Interviewer: The target is serine 3-dehydrogenase from Bacteroidota: MKKAIIVGTTSGIGKGLAELLVEKQYQVGITGRRTERLEALTAQKPDFYISRTFDVTDTKETSDKLDALTAELGGLDLLIICSGTGDENNGLEFAVTISRQ

The starting nanobody, numbered sequentially, is: QVQLVESGGGLVQTGGSLRLSCAASGRVDDLDLMGWFRQAPGKEREFVSSITKSGKYTFYANSVKGRFTISRDNAKNTVYLQMNSLKAEDTAVYYCAAAEYFSRNRDSEDFYNYWGQGTQVTVSS

Predicted structure:
Amino acid sequence: MKKAIIVGTTSGIGKGLAELLVEKQYQVGITGRRTERLEALTAQKPDFYISRTFDVTDTKETSDKLDALTAELGGLDLLIICSGTGDENNGLEFAVTISRQ
Amino acid sequence: QVQLVESGGGLVQTGGSLRLSCAASGRVDDLDLMGWFRQAPGKEREFVSSITKSGKYTFYANSVKGRFTISRDNAKNTVYLQMNSLKAEDTAVYYCAAAEYFSRNRDSEDFYNYWGQGTQVTVSS
């Protein structure tokens, strides 16, 4: 089973990508600041998600936490970084970075 | 660094109640799951109950469902286990445990990163 991590999973685009990858039979590490939304995805599909709450603005810890989540998944085939805020988006603004491993 | 400190264990008669507390300190924002395990003499440590960081999702071993209730107070970083209708089979050392992730592995002790020292619960007839 292929392994992915999505940073920013609780944004509309991040959530949509997580659900698509689960449909494609990925195990998906989901992370972001909105604890309750991560928990809801993980509780609904516990065989496909593993979640960790963290704030990506702490750049010192971000790399270590992604490495730890990769180890907990048992590998990483796809990393997706989603960004965007509702406060800044009169229209939608987001960035997606995809890295195949 | 995370420290977990249990309290509330003791001796109680069958049918009685106890409430266990587990206070977490240190880097508590790193904890996405907290819960309880127990170990009776000569047996492997077994899952009892767990609760997610928000407190919204709770999980129970079949042997304790309907008798035990897990809850948390996030202002105090404390998790509680209310144990009602206690039976002799509930006699064990109860351990608080915490993990940095939430996943389906919540029943496995290997999933948990941090452990308290344990508190003895003894149920006598």

Designer: Every structure and binding outcome here is predicted rather than measured.

Interviewer: Would ordering S to A at position 54 give me a better binder?

Designer: No, a worse one is predicted. Alanine keeps the packing on target E36 and the backbone hydrogen bond to E39, but loses serine's side-chain bond to E39. That hydroxyl probably matters, so the starting sequence remains the working design.

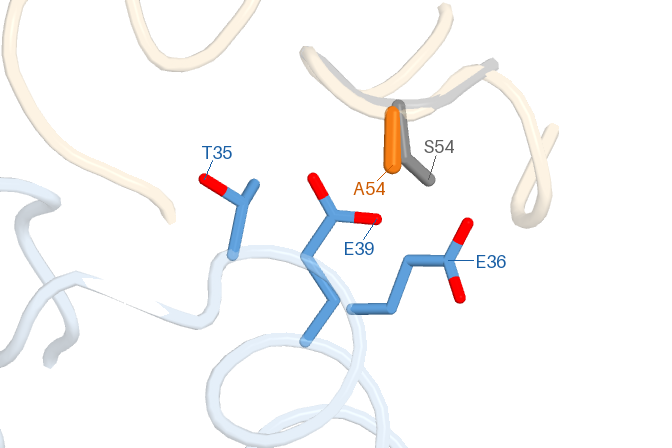
S to A at position 54 near target T35, E36 and E39, with the old side chain gray, the new orange and target residues blue. The close-ups each come from a single predicted structure, whose polar contacts are dashed; the description keeps to bonds found in a majority of the models.

Interviewer: With D to S at position 32 and Y to R at position 101, binding stays about equal. True or false?

Designer: True, as modelled. Serine gives up aspartate's hydrogen bonds to target T53. Arginine forms a salt bridge with target E72 but loses tyrosine's contacts with R52, A68 and L69. Gains and losses may cancel, and neither replacement is kept.

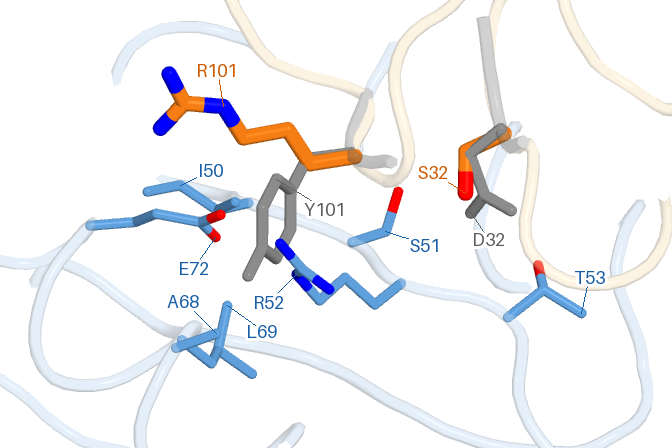
Y to R at position 101 and D to S at position 32, with target I50, R52, T53 and E72.

Interviewer: What's the likely effect of K to R at position 53 with F to L at position 111?

Designer: Likely a gain. Arginine retains lysine's contacts with target T35 and E39 and also reaches T53, while leucine only grazes target E72, where phenylalanine rested. Either could be responsible, and both enter the working design.

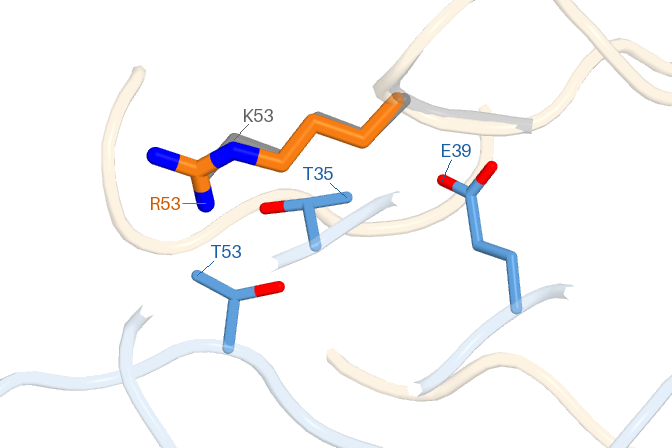
K to R at position 53, with target T35, E39 and T53.

Interviewer: Would Y to M at position 101 give me a better binder than I have now?

Designer: Yes, by prediction. Tyrosine's hydrogen bond to the target's A68 backbone goes, but methionine lies against I50, R52, A68, L69 and E72, and binder N105 gains a hydrogen bond to E72. A flexible, nonpolar chain seems to fit this partly greasy patch between strand and helix. It stays.

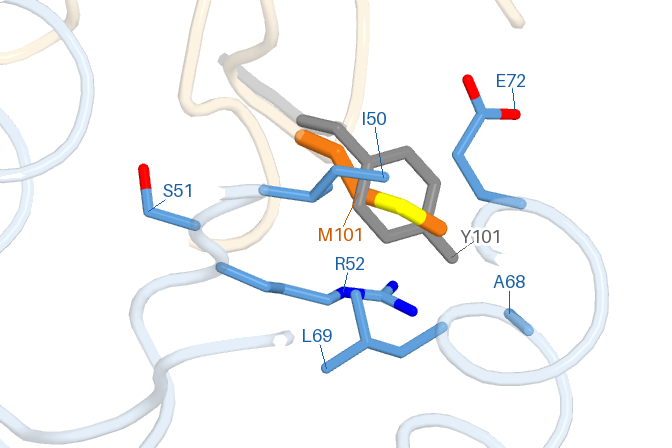
Y to M at position 101, with target I50, R52, A68, L69 and E72.

Interviewer: Y to V at position 57 plus M to Q at position 101 leaves binding about equal. True or false?

Designer: False; predicted binding is far worse, with no reliable placement on the target. Valine may be too short to cover target E39, A40 and A43 as tyrosine does, and glutamine brings a polar amide to methionine's patch. Both are dropped.

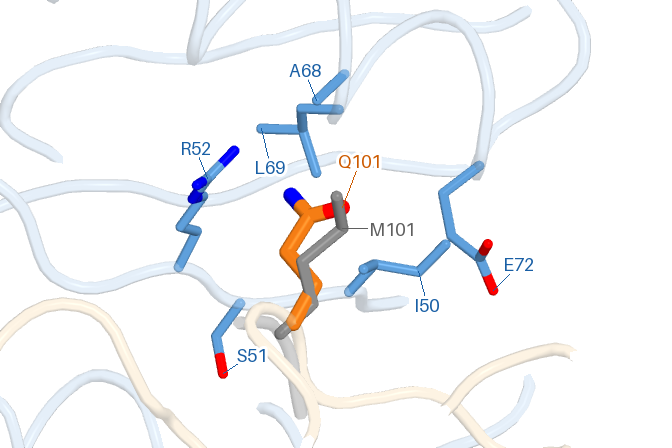
M to Q at position 101, overlaid on the earlier pose, near target I50, A68 and L69.

Interviewer: What should I expect from K to S at position 56?

Designer: Likely no real change. Both residues merely brush target E39, so this position appears to contribute little. Lysine stays.

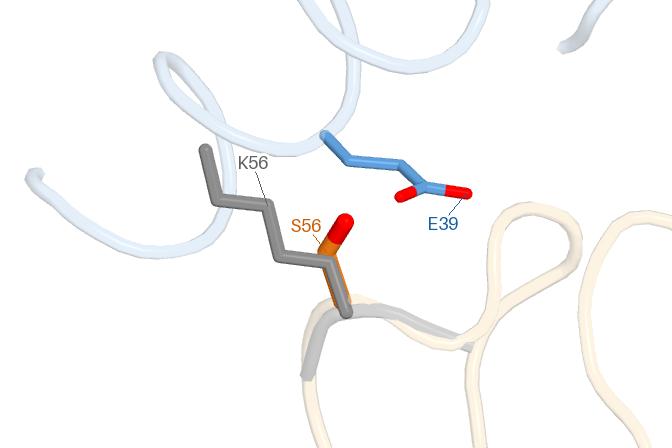
K to S at position 56, with target E39.

Interviewer: Would ordering S to G at position 103 with R to L at position 104 improve my binder?

Designer: Yes, the prediction is better. Glycine gives up serine's packing on target I50. Leucine loses arginine's salt bridge with D47, but settles against target Q27, D47, Y49 and I50 and makes backbone hydrogen bonds with P46 and Y49. Binder R106 also engages P46, though binder D30 loses its salt bridge with target K65. Glycine may let this CDR3 loop lie closer along the strand, but the credit is shared. Both carry forward.

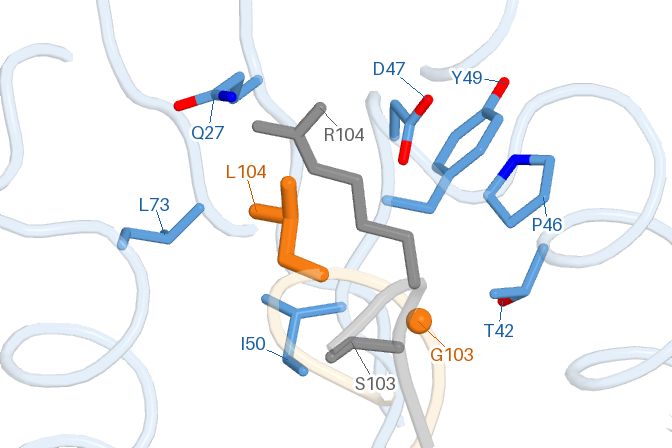
R to L at position 104 and S to G at position 103, with target Q27, P46, D47, Y49 and I50.

Interviewer: R to F at position 53 and F to L at position 102 leave binding about equal. True or false?

Designer: False; the variant is predicted to bind far worse. Residue 53 moves from target T35 to R34, and leucine keeps most of phenylalanine's contacts but loses a hydrogen bond to target S51. The binder's CDR1 picks up R34, while packing on target E36, R52 and T53 disappears, suggesting a shifted fit. Neither is kept.

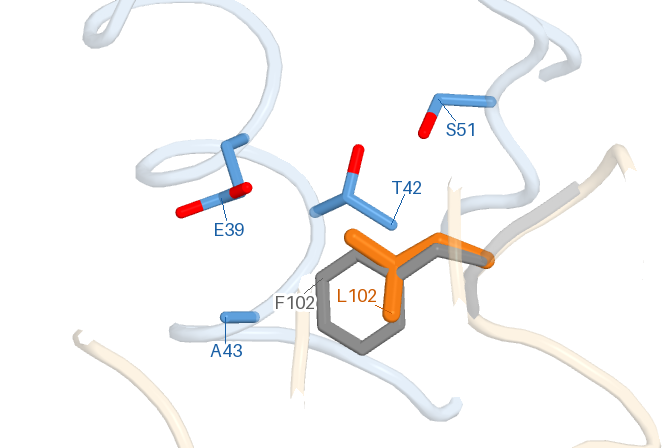
F to L at position 102, with target E39, T42, A43 and S51.

Interviewer: What's the likely effect of E to L at position 100?

Designer: Likely little change. Leucine still leans on target R52 without glutamate's salt bridge, so that charge pair seems dispensable. The working design keeps glutamate.

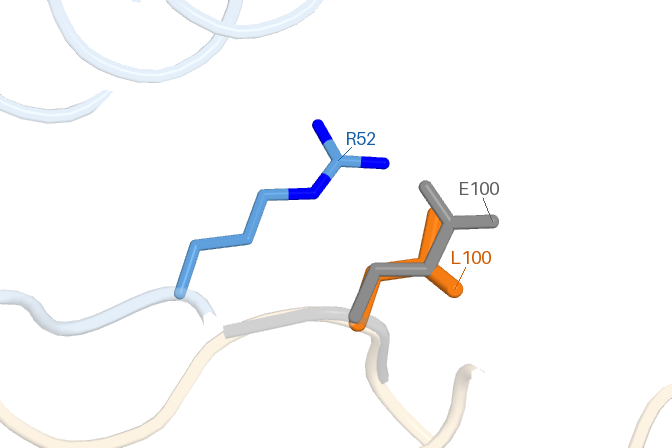
E to L at position 100, with target R52.

Interviewer: Would R to I at position 27 with T to V at position 52 give me a better binder?

Designer: No, an equivalent one is expected. Isoleucine loses the salt bridge with target E61, but also removes a positive charge near K65. Valine touches target E39 without threonine's hydrogen bond. Neither bond looks essential, and neither replacement is adopted.

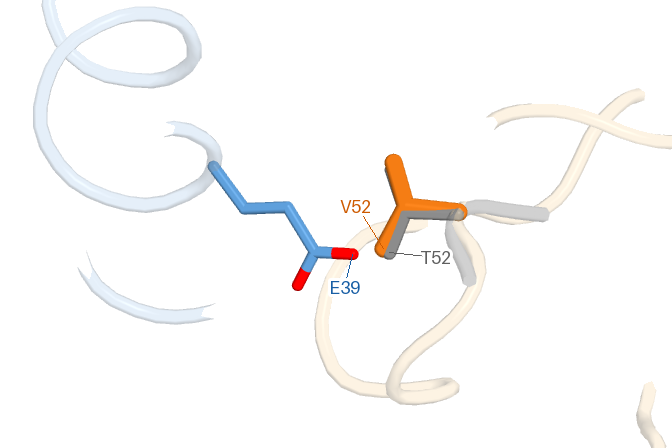
T to V at position 52, with target E39.

Interviewer: M to N at position 101 with G to V at position 103 binds about equally. True or false?

Designer: False; predicted binding is far worse, and no convincing complex emerges. Asparagine is short and polar for the patch around target I50 and L69, and valine may crowd the spot where glycine skims P46 and Y49. Both are discarded.

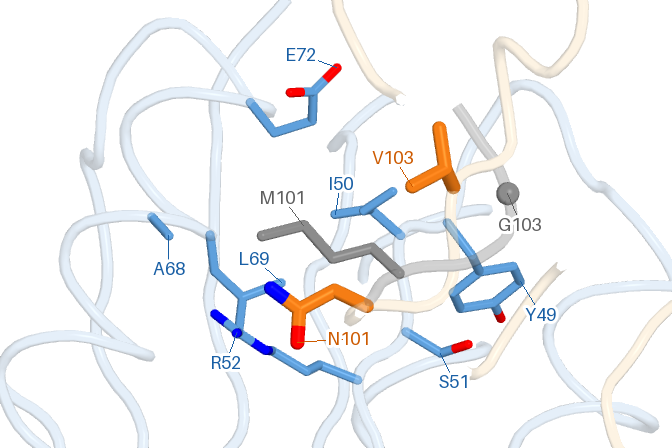
M to N at position 101 and G to V at position 103, overlaid on the earlier pose, near target Y49, I50 and L69.

Interviewer: What's the likely effect of L to Y at position 111?

Designer: Likely a loss. Tyrosine keeps leucine's contact with target E72 and adds I50, so the contacts don't explain it. A ring may simply be too bulky here. Leucine stays.

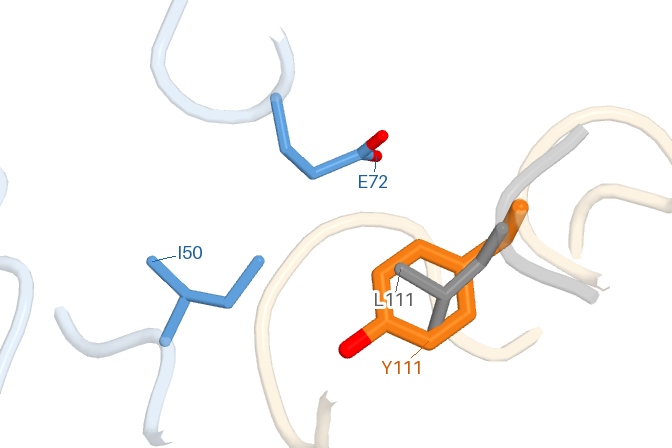
L to Y at position 111, with target I50 and E72.

Interviewer: Would ordering D to Y at position 32 with L to G at position 104 improve things?

Designer: No, a far worse binder is predicted. Tyrosine trades aspartate's hydrogen bonds to target T53 for bonds to the T35 and E39 backbone, while binder R53 and S54 lose their packing on that helix. Glycine forfeits all of leucine's packing and the backbone bond to target Y49. Either could hurt, and both are dropped.

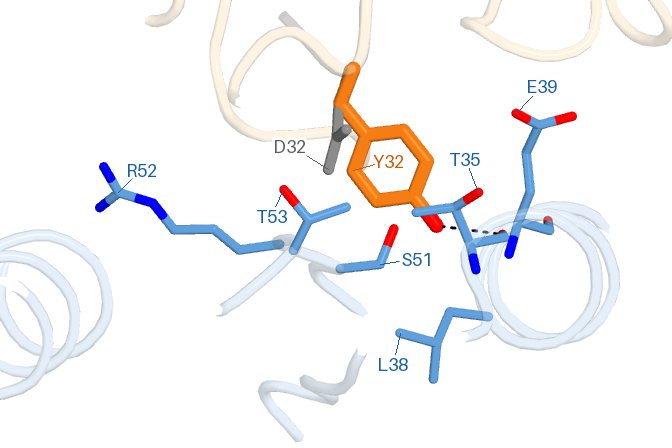
D to Y at position 32, with target T35, E39, S51, R52 and T53.

Interviewer: D to G at position 30 plus G to D at position 103 leaves binding about equal. True or false?

Designer: False; it is far worse by prediction, with no dependable binding position. Binder D30 hardly touches target K65, so I suspect position 103, where aspartate adds bulk and charge close to target P46 and I50. The pairing leaves that unproven. Neither stays.

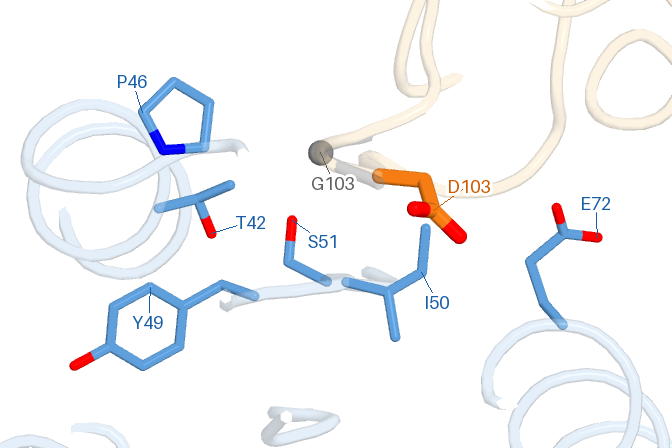
G to D at position 103, overlaid on the earlier pose, near target T42, P46, Y49 and I50.

Interviewer: What's the likely effect of F to R at position 102 with L to Y at position 111?

Designer: Likely a large loss. Arginine gains a salt bridge with target E39 and hydrogen bonds to S51 and T53, but leaves T42, and binder L104 loses its backbone bond to target P46. Tyrosine again reaches target I50. Since it is unfavorable alone, arginine can't take all the blame. Both are set aside.

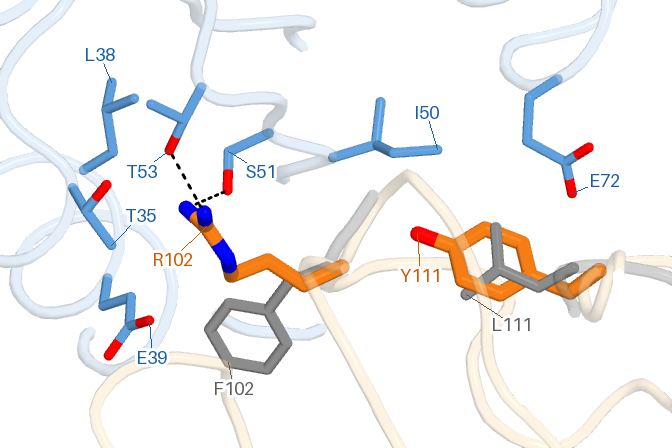
F to R at position 102 and L to Y at position 111, with target E39, I50, S51, T53 and E72.

Interviewer: Would T to H at position 52 with R to Y at position 106 give me a better binder?

Designer: No, a far worse one is predicted, without a trustworthy docked structure. Histidine may crowd target E39, where the smaller threonine and valine fit. Tyrosine cannot reproduce arginine's salt bridge with target D47 and may lose its hold on P46. Neither is kept.

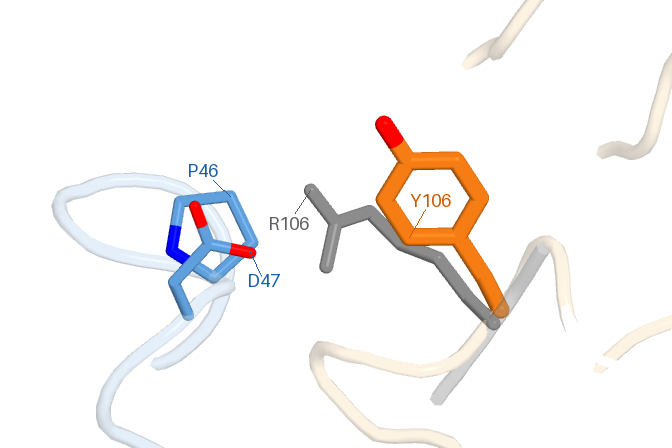
R to Y at position 106, overlaid on the earlier pose, with target P46 and D47.

Interviewer: R to Y at position 27 with L to E at position 104 binds about equally. True or false?

Designer: False; modelled binding is far worse, and its geometry is uncertain. Tyrosine removes the bridge to target E61, a loss tolerated earlier. Glutamate is the likelier culprit, putting negative charge beside target D47, where leucine packs. The working design stands.

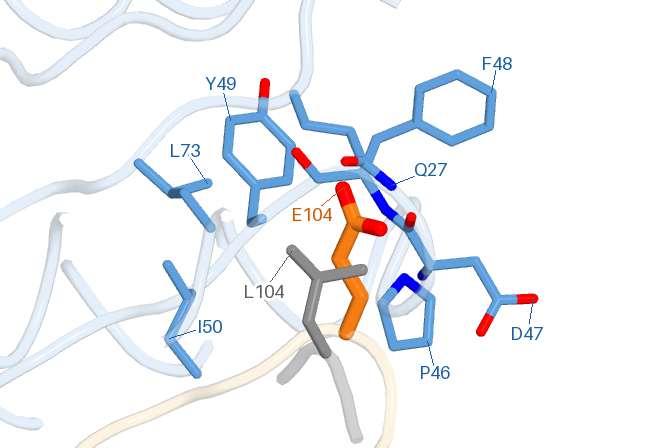
L to E at position 104, overlaid on the earlier pose, near target Q27, D47, Y49 and I50.

Interviewer: Which design comes out best?

Designer: The one carrying R53, M101, G103, L104 and L111, predicted to bind far better than the start, with a confidently modelled interface: QVQLVESGGGLVQTGGSLRLSCAASGRVDDLDLMGWFRQAPGKEREFVSSITRSGKYTFYANSVKGRFTISRDNAKNTVYLQMNSLKAEDTAVYYCAAAEMFGLNRDSEDLYNYWGQGTQVTVSS

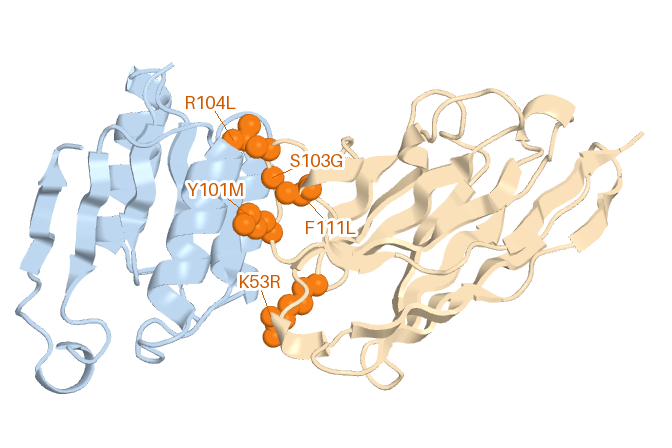
The final complex, with the target pale blue, the binder pale orange and the changed side chains as orange spheres.

Interviewer: What does this target want from a binder?

Designer: The predictions favor a CDR3 that pairs its backbone with the target strand around Y49 and S51 and packs nonpolar side chains alongside: flexible M101 between target I50 and L69, F102 by T42, and L104 by Y49. They also favor tiny G103, leucine over tyrosine at 111, and R106 facing target D47. Around target E39, they support keeping the binder's S54 hydroxyl, a small residue at 52, R53 and the Y57 ring. Binder positions 27, 56 and 100 look more forgiving.

Avoid polar amides at 101, branched or acidic residues at 103, glycine or glutamate at 104, and replacing F102, though these warnings all come from paired replacements. Added salt bridges bring no dependable predicted gain; a close fit appears to matter more.